# Mutating a minibinder against a SWIM-type domain-containing protein

The target was a SWIM-type domain-containing protein from Deferribacterales, or possibly one domain of it. Its binding site consisted mostly of helices, with neighbouring loops, and mixed hydrophobic and charged side chains.

Target sequence: MQLFKLSEDQLRNSATTLIIQRAENYIGKFNNCKIEGPVLKGTIKGNHGIYNVELKIDTDPIQYKCDCDTAKTSFCKHAAALGLTYIYTPWVFELDHIPDRTKISSFEELQYYVKTVKLKDLLEDLRGCCITVAQLSELLGISAQQLLAIVKDDQSNKHHILTDPIKLSCMYLLEKRLQFK

Starting binder: MAKDKVVYKEGDYEVRALQIGRFAFIRAYEEPKKISSVLVVDLEGGIGKFYSLRDISPETARRKMRRVVRVLAEKLGWTFEELKDPNKVTLKN

Backbone model:
Amino acid sequence: MQLFKLSEDQLRNSATTLIIQRAENYIGKFNNCKIEGPVLKGTIKGNHGIYNVELKIDTDPIQYKCDCDTAKTSFCKHAAALGLTYIYTPWVFELDHIPDRTKISSFEELQYYVKTVKLKDLLEDLRGCCITVAQLSELLGISAQQLLAIVKDDQSNKHHILTDPIKLSCMYLLEKRLQFK
Amino acid sequence: MAKDKVVYKEGDYEVRALQIGRFAFIRAYEEPKKISSVLVVDLEGGIGKFYSLRDISPETARRKMRRVVRVLAEKLGWTFEELKDPNKVTLKN
Repeated sequence: MQLFKLSEDQLRNSATTLIIQRAENYIGKFNNCKIEGPVLKGTIKGNHGIYNVELKIDTDPIQYKCDCDTAKTSFCKHAAALGLTYIYTPWVFELDHIPDRTKISSFEELQYYVKTVKLKDLLEDLRGCCITVAQLSELLGISAQQLLAIVKDDQSNKHHILTDPIKLSCMYLLEKRLQFK
Repeated sequence: MAKDKVVYKEGDYEVRALQIGRFAFIRAYEEPKKISSVLVVDLEGGIGKFYSLRDISPETARRKMRRVVRVLAEKLGWTFEELKDPNKVTLKN
């Protein structure tokens, strides 16, 4: 597995010294820290609920997202704090490993893949095989509107009872290269 | 490459099987061209799990799973045992 490196100098290219100093107070206060390729993710309690924070660290300047108001206009202390957390305590980040579906070799690995692959990504792969959302929804016996709502929920980690069977149906179609009529 | 096989067809009811490596993807159709359910079977690990594409009760899902399992036994000789989980079976082959 490839881990992207992050230095304090990279953070200082994106955030002011004052922002970095404020961010140090939040090290250790993140929950649900995850790594997805070059993207760091975590949640932190803010004044108006839980803020979702992301950094993409393979770019210069570092790309960031945060639910706080400051993040709308500038690199916020929460984004800097997530970066510092990765630099100083990288072991708190869970690796989000999605195995190659062609190399799945146990039922447990299949279940892990189904729970972790995003339905949106499977739909994009299907589009590359000339299978549209409309064709998929017809095969599944649900409306295209319902299918897209389930995709949106899956992207937000909201479980729907149909999500897993839809993902399995997509995997079947990708492996078969079925043509919808 | 994997070959999608029609295992059973009677009227609108159809069961198709596709083997991908150690797994078999068993789809049941209850209307033309519309997948109703998927039973995923680990042929080496001997476990399967039933997934419905319809929002149905666990009791209804178990009944539909039993119909698919019966087809597989009759047509492919696959013998399953039900588990306490209403959506899981073990393969005795």

The binder had 93 residues, so every residue numbered above 100 here belongs to the target, and all others to the binder. All structures and outcomes were computed predictions, not measurements. Each trial mutated the best design so far, called the parent sequence, which changed only when mutations were kept.

## Trial 1: Y51L

Binder Y51, on strand 5, lay against target D164, P165 and L168. The Y51L variant's predicted affinity sank far below that of the parent sequence. No reliable bound arrangement emerged, suggesting that leucine could not replace the broad aromatic ring on this helix.

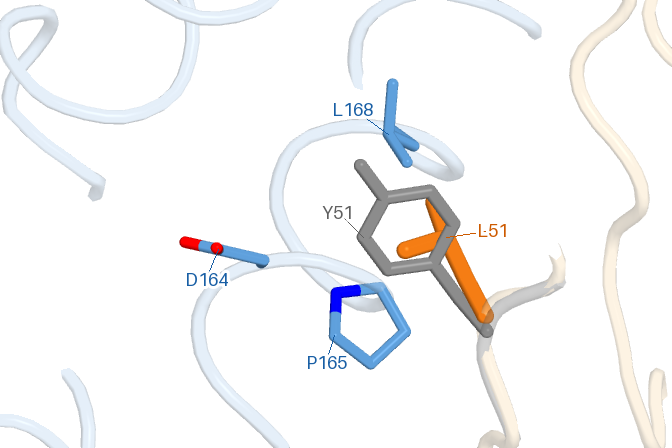
Y51L overlaid on the parent's pose, with the old side chain gray, the new one orange, and target D164, P165 and L168 blue. Each close-up shows one of several predicted models, with close polar atoms joined by dashes; the discussion ignores those that don't recur across predictions.

## Trial 2: K3E and D55E

Both positions sat in loops: K3 had no consistent partner, and D55 grazed target I161 and L162. In a word, the prediction was better, and both mutations were kept. E55 now rested against I161 and L162, while L18 gained contact with K176. Glutamate's extra methylene may have supplied the reach, although K3E could also have contributed.

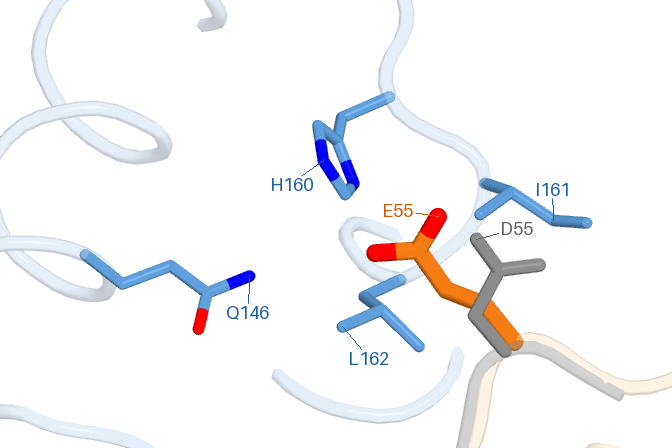
D55E beside target Q146, H160, I161 and L162.

## Trial 3: F25V and E55P

F25, on strand 3, touched target L168, while E55 lay against I161 and L162. The binder carrying both mutations was predicted to underperform the parent sequence badly. It could not be placed reliably. Valine removed hydrophobic surface and proline may have distorted the loop, so either could have been responsible.

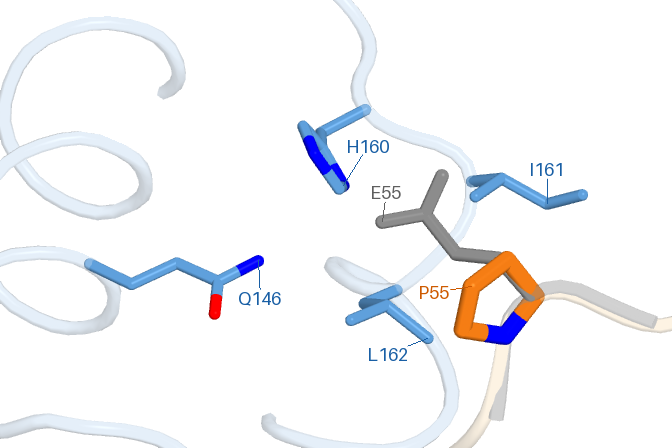
E55P overlaid on the parent's pose, near target H160, I161 and L162.

## Trial 4: I20K and S52V

I20, on strand 2, contacted target E175, and S52, on strand 5, brushed L162 and P165. With these mutations, the modelled binder held the target far less firmly. No dependable complex emerged. Lysine might have paired with E175, but lost hydrophobic packing or crowding by valine may have mattered more.

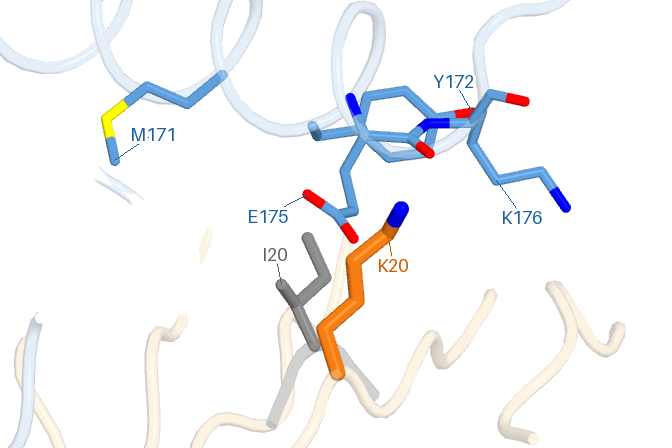
I20K overlaid on the parent's pose, near target M171, Y172, E175 and K176.

## Trial 5: I35S

Loop residue I35 leaned on target L139, and their backbones shared a hydrogen bond. The I35S variant's computed affinity fell below the parent's. The backbone bond survived and F25 gained contact with Y172, but serine lost the packing against L139, which probably explained the decline.

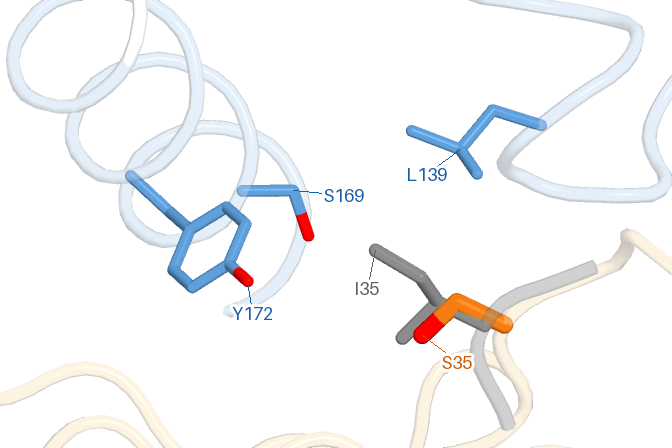
I35S beside target L139, S169 and Y172.

## Trial 6: A2S and K33G

Of these loop residues, A2 had no stable contact and K33 only skimmed target E138 and L139. The predicted verdict was better, and both mutations were carried forward. S2 just reached Q179, while G33 skimmed the same residues as before. These faint contacts did not explain the gain.

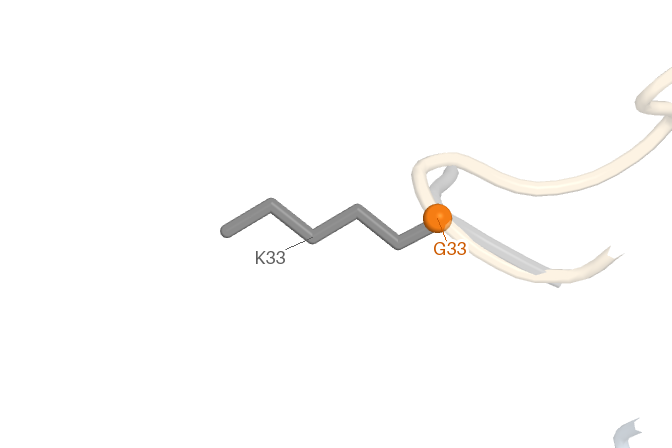
K33G, with no target residue near enough to draw.

## Trial 7: K34N and V40Y

Loop residue K34 hydrogen-bonded to the backbone of target E138, and V40, on strand 4, touched L168. This variant fell far short of the parent sequence in predicted binding. Its position on the target was uncertain. Tyrosine may have been too large for valine's space, though losing the lysine's bond could also have hurt.

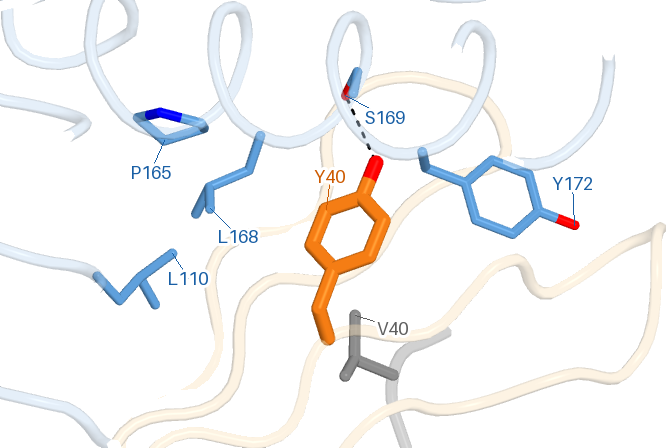
V40Y with target L110, P165, L168, S169 and Y172.

## Trial 8: D4L

Loop residue D4 touched and hydrogen-bonded to target Y172, and formed a salt bridge with K176. With D4L, the binder was expected to hold the target less firmly. Leucine found no lasting partner, and binder R27 now sat near the similarly positive K176. Aspartate had probably both anchored the loop and offset that charge.

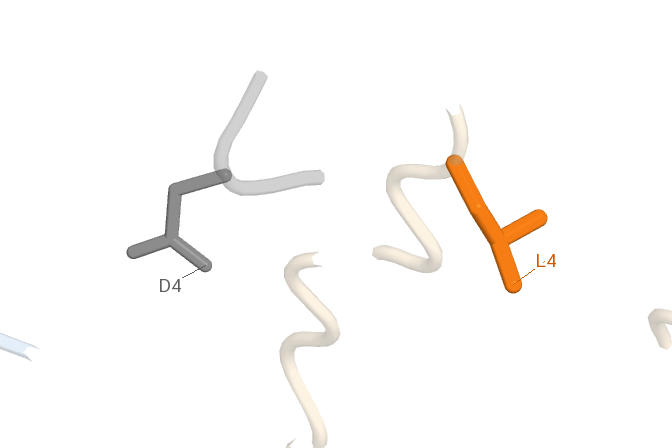
D4L, with the parent overlaid on the new pose and no target residue near enough to draw.

## Trial 9: D42F

D42, on strand 4, rested against target F107 and hydrogen-bonded to its backbone. The D42F variant's predicted affinity dropped far below the parent's. No convincing placement remained. Phenylalanine could not make that hydrogen bond, and its ring may have crowded F107.

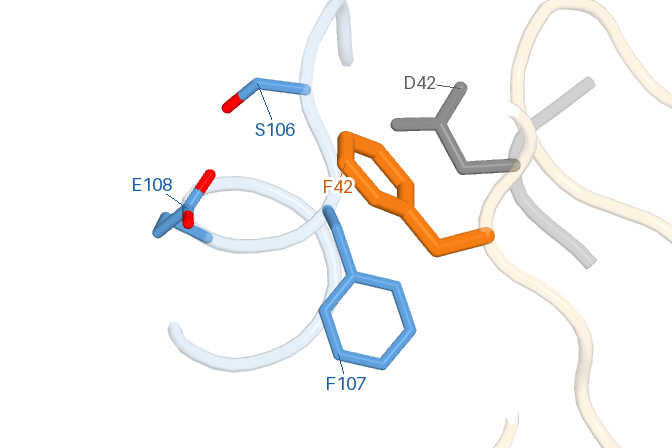
D42F overlaid on the parent's pose, near target S106, F107 and E108.

## Trial 10: S2N and R54Y

In the binder's loops, S2 grazed target Q179 and R54 hydrogen-bonded to the backbone of L140. In brief, the prediction was much worse. The complex became uncertain, perhaps because tyrosine could not reproduce arginine's bond, although S2N was not tested separately.

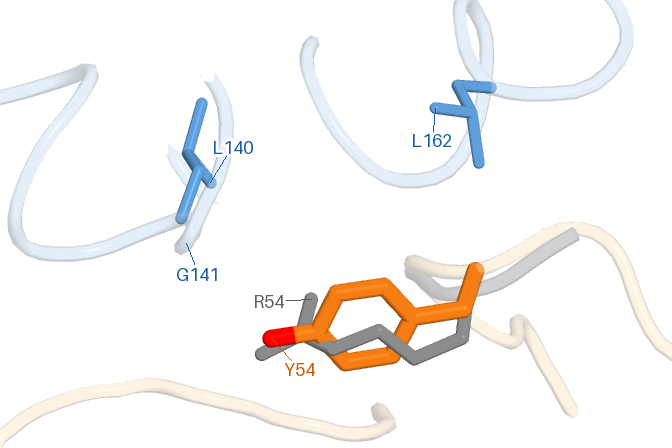
R54Y overlaid on the parent's pose, near target L140, G141 and L162.

## Trial 11: R27L

R27, on strand 3, lay against target Y172 and hydrogen-bonded to it. The binder carrying R27L outperformed the parent sequence in predicted binding, and the mutation was kept.

Leucine still touched Y172, without the hydrogen bond. Elsewhere, L18 reached E175, I20 reached T102 and F25 reached M171, while I35 lost its packing against L139 and D42 lost its contacts with F107. A compact, uncharged side chain probably let strands 2 and 3 settle closer to the target. The gain despite losing D42's bond also suggested that bulk had been the larger problem with D42F.

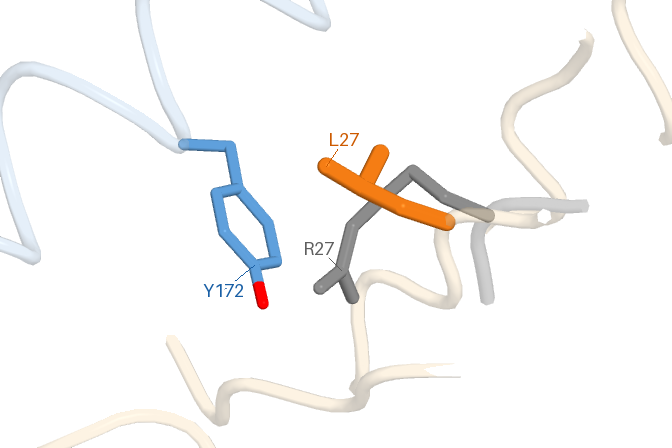
R27L beside target Y172.

## Trial 12: R22I

Loop residue R22 touched target S105 and hydrogen-bonded to its backbone. With R22I, the modelled binder held the target about as firmly, and the parent sequence stayed. Isoleucine kept the packing without the bond, and D42 regained contact with F107. The bond was apparently dispensable or compensated for.

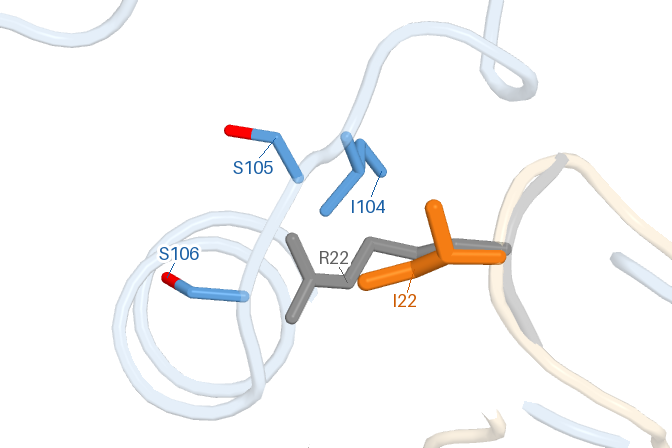
R22I beside target I104, S105 and S106.

## Trial 13: L27R and E55R

L27 touched target Y172, and E55 touched I161 and L162. This variant's computed affinity sank far below the parent's. R27 recovered its hydrogen bond, and the I35 and D42 packing returned, but I20 lost T102 and F25 lost M171 and Y172. R55 bonded to H160 and kept I161 but left L162. Reversing R27L probably explained part of the drop, and E55R may have added to it.

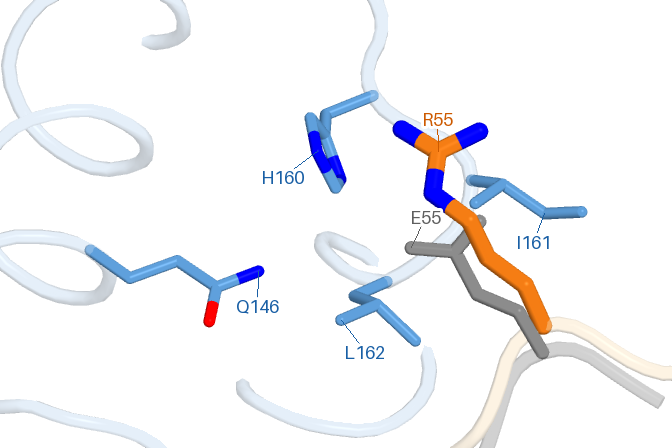
E55R beside target Q146, H160, I161 and L162.

## Trial 14: F23Y

F23, on strand 3, nestled among target I104, S106, F107 and L110. In a word, the prediction was worse. Tyrosine kept most of this packing and hydrogen-bonded to the backbones of S106 and F107, but V40 lost a contact it had acquired with F107. The new bonds may not have repaid the cost of taking a hydroxyl out of water and fitting it in.

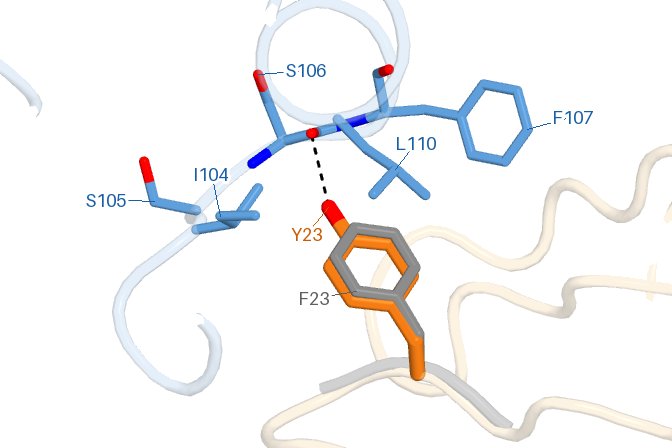
F23Y among target I104, S105, S106, F107 and L110.

## Trial 15: L27V and L53M

L27 rested on target Y172, and loop residue L53 on L140, P165 and I166. The binder carrying both mutations roughly matched the parent sequence in predicted binding and was not kept. Both new residues retained those partners, though V40 lost F107. These positions seemed to tolerate similar hydrophobic side chains.

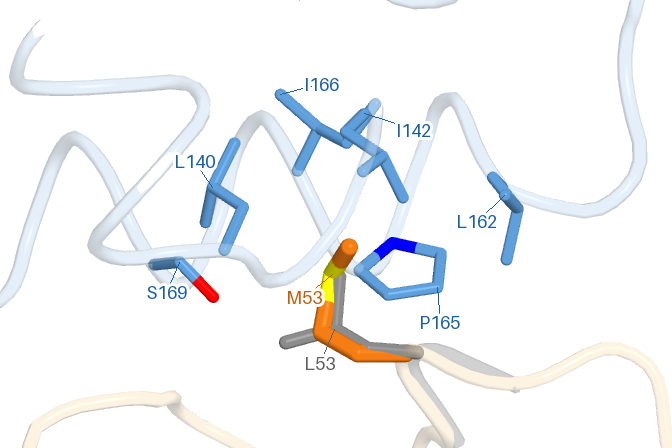
L53M near target L140, P165 and I166.

## Trial 16: V40W

V40 sat against target F107 and L168. With V40W, the binder was predicted to hold the target far less firmly. Tryptophan additionally reached L110, but F23 traded F107 for S105, I20 lost T102 and R22 lost its packing against S105. The large ring probably displaced its neighbours, consistent with the variant containing V40Y.

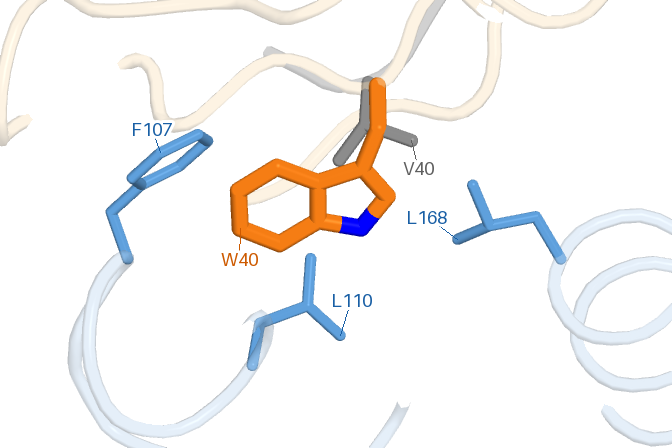
V40W beside target F107, L110 and L168.

## Trial 17: L18V and R54L

L18, on strand 2, touched target Y172, E175 and K176, while R54 bonded to the backbone of L140. This variant's predicted affinity fell far below the parent's. V18 no longer reached K176, and L54 merely brushed L162. K34 also lost contact with G141, although I20 gained M171. Both variants lacking R54 fared poorly, hinting that its bond mattered, but neither isolated it.

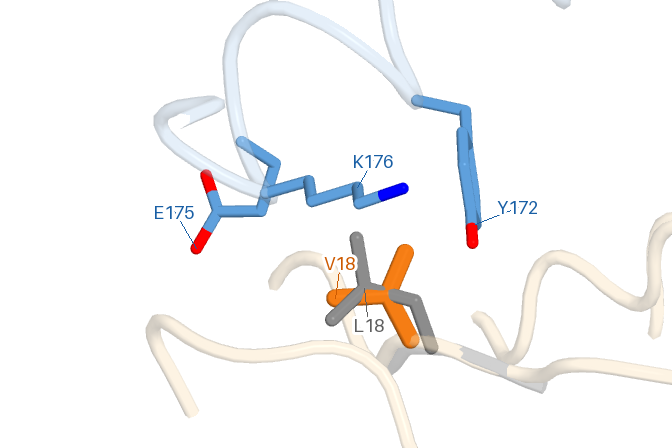
L18V beside target Y172, E175 and K176.

## The best design

The best design came from trial 11 and carried A2S, K3E, R27L, K33G and D55E. Its predicted binding was far better than the starting binder's, and its interface was modelled with confidence.

Final sequence: MSEDKVVYKEGDYEVRALQIGRFAFILAYEEPGKISSVLVVDLEGGIGKFYSLREISPETARRKMRRVVRVLAEKLGWTFEELKDPNKVTLKN

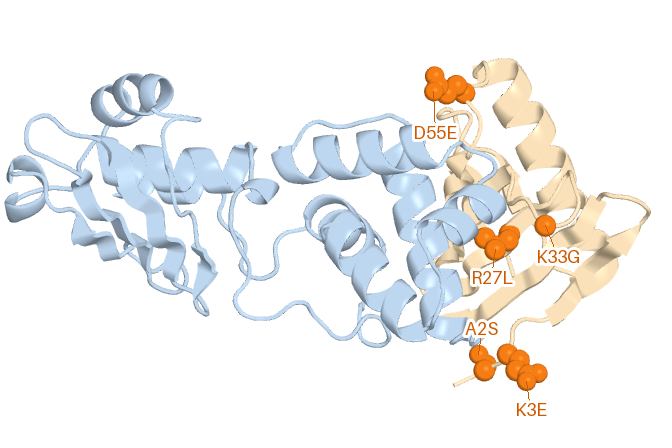
The final complex, with the target pale blue, the binder pale orange and the mutated side chains as orange spheres.

## What this target wants from a binder

The predictions favored a largely hydrophobic sheet against the target's helices. Aromatic side chains suited binder position 23 near target F107 and L110, position 51 over P165 and L168, and probably position 25 beside L168, M171 and Y172. Aliphatic residues at 18, 20 and 27 covered the area around Y172 and E175, while position 40 preferred small valine.

In the loops, they favored aspartate at 4 facing target K176, and hydrophobic residues at 35 and 53 near L139 and L140. Arginine at 54 and glutamate at 55 also looked useful, though only on the evidence of paired mutations.

They disfavored large rings at 40 and 42, a hydroxyl on the ring at 23, leucine at 51 and arginine at 27. Extra hydrogen bonds brought no predicted benefit when the surrounding packing suffered.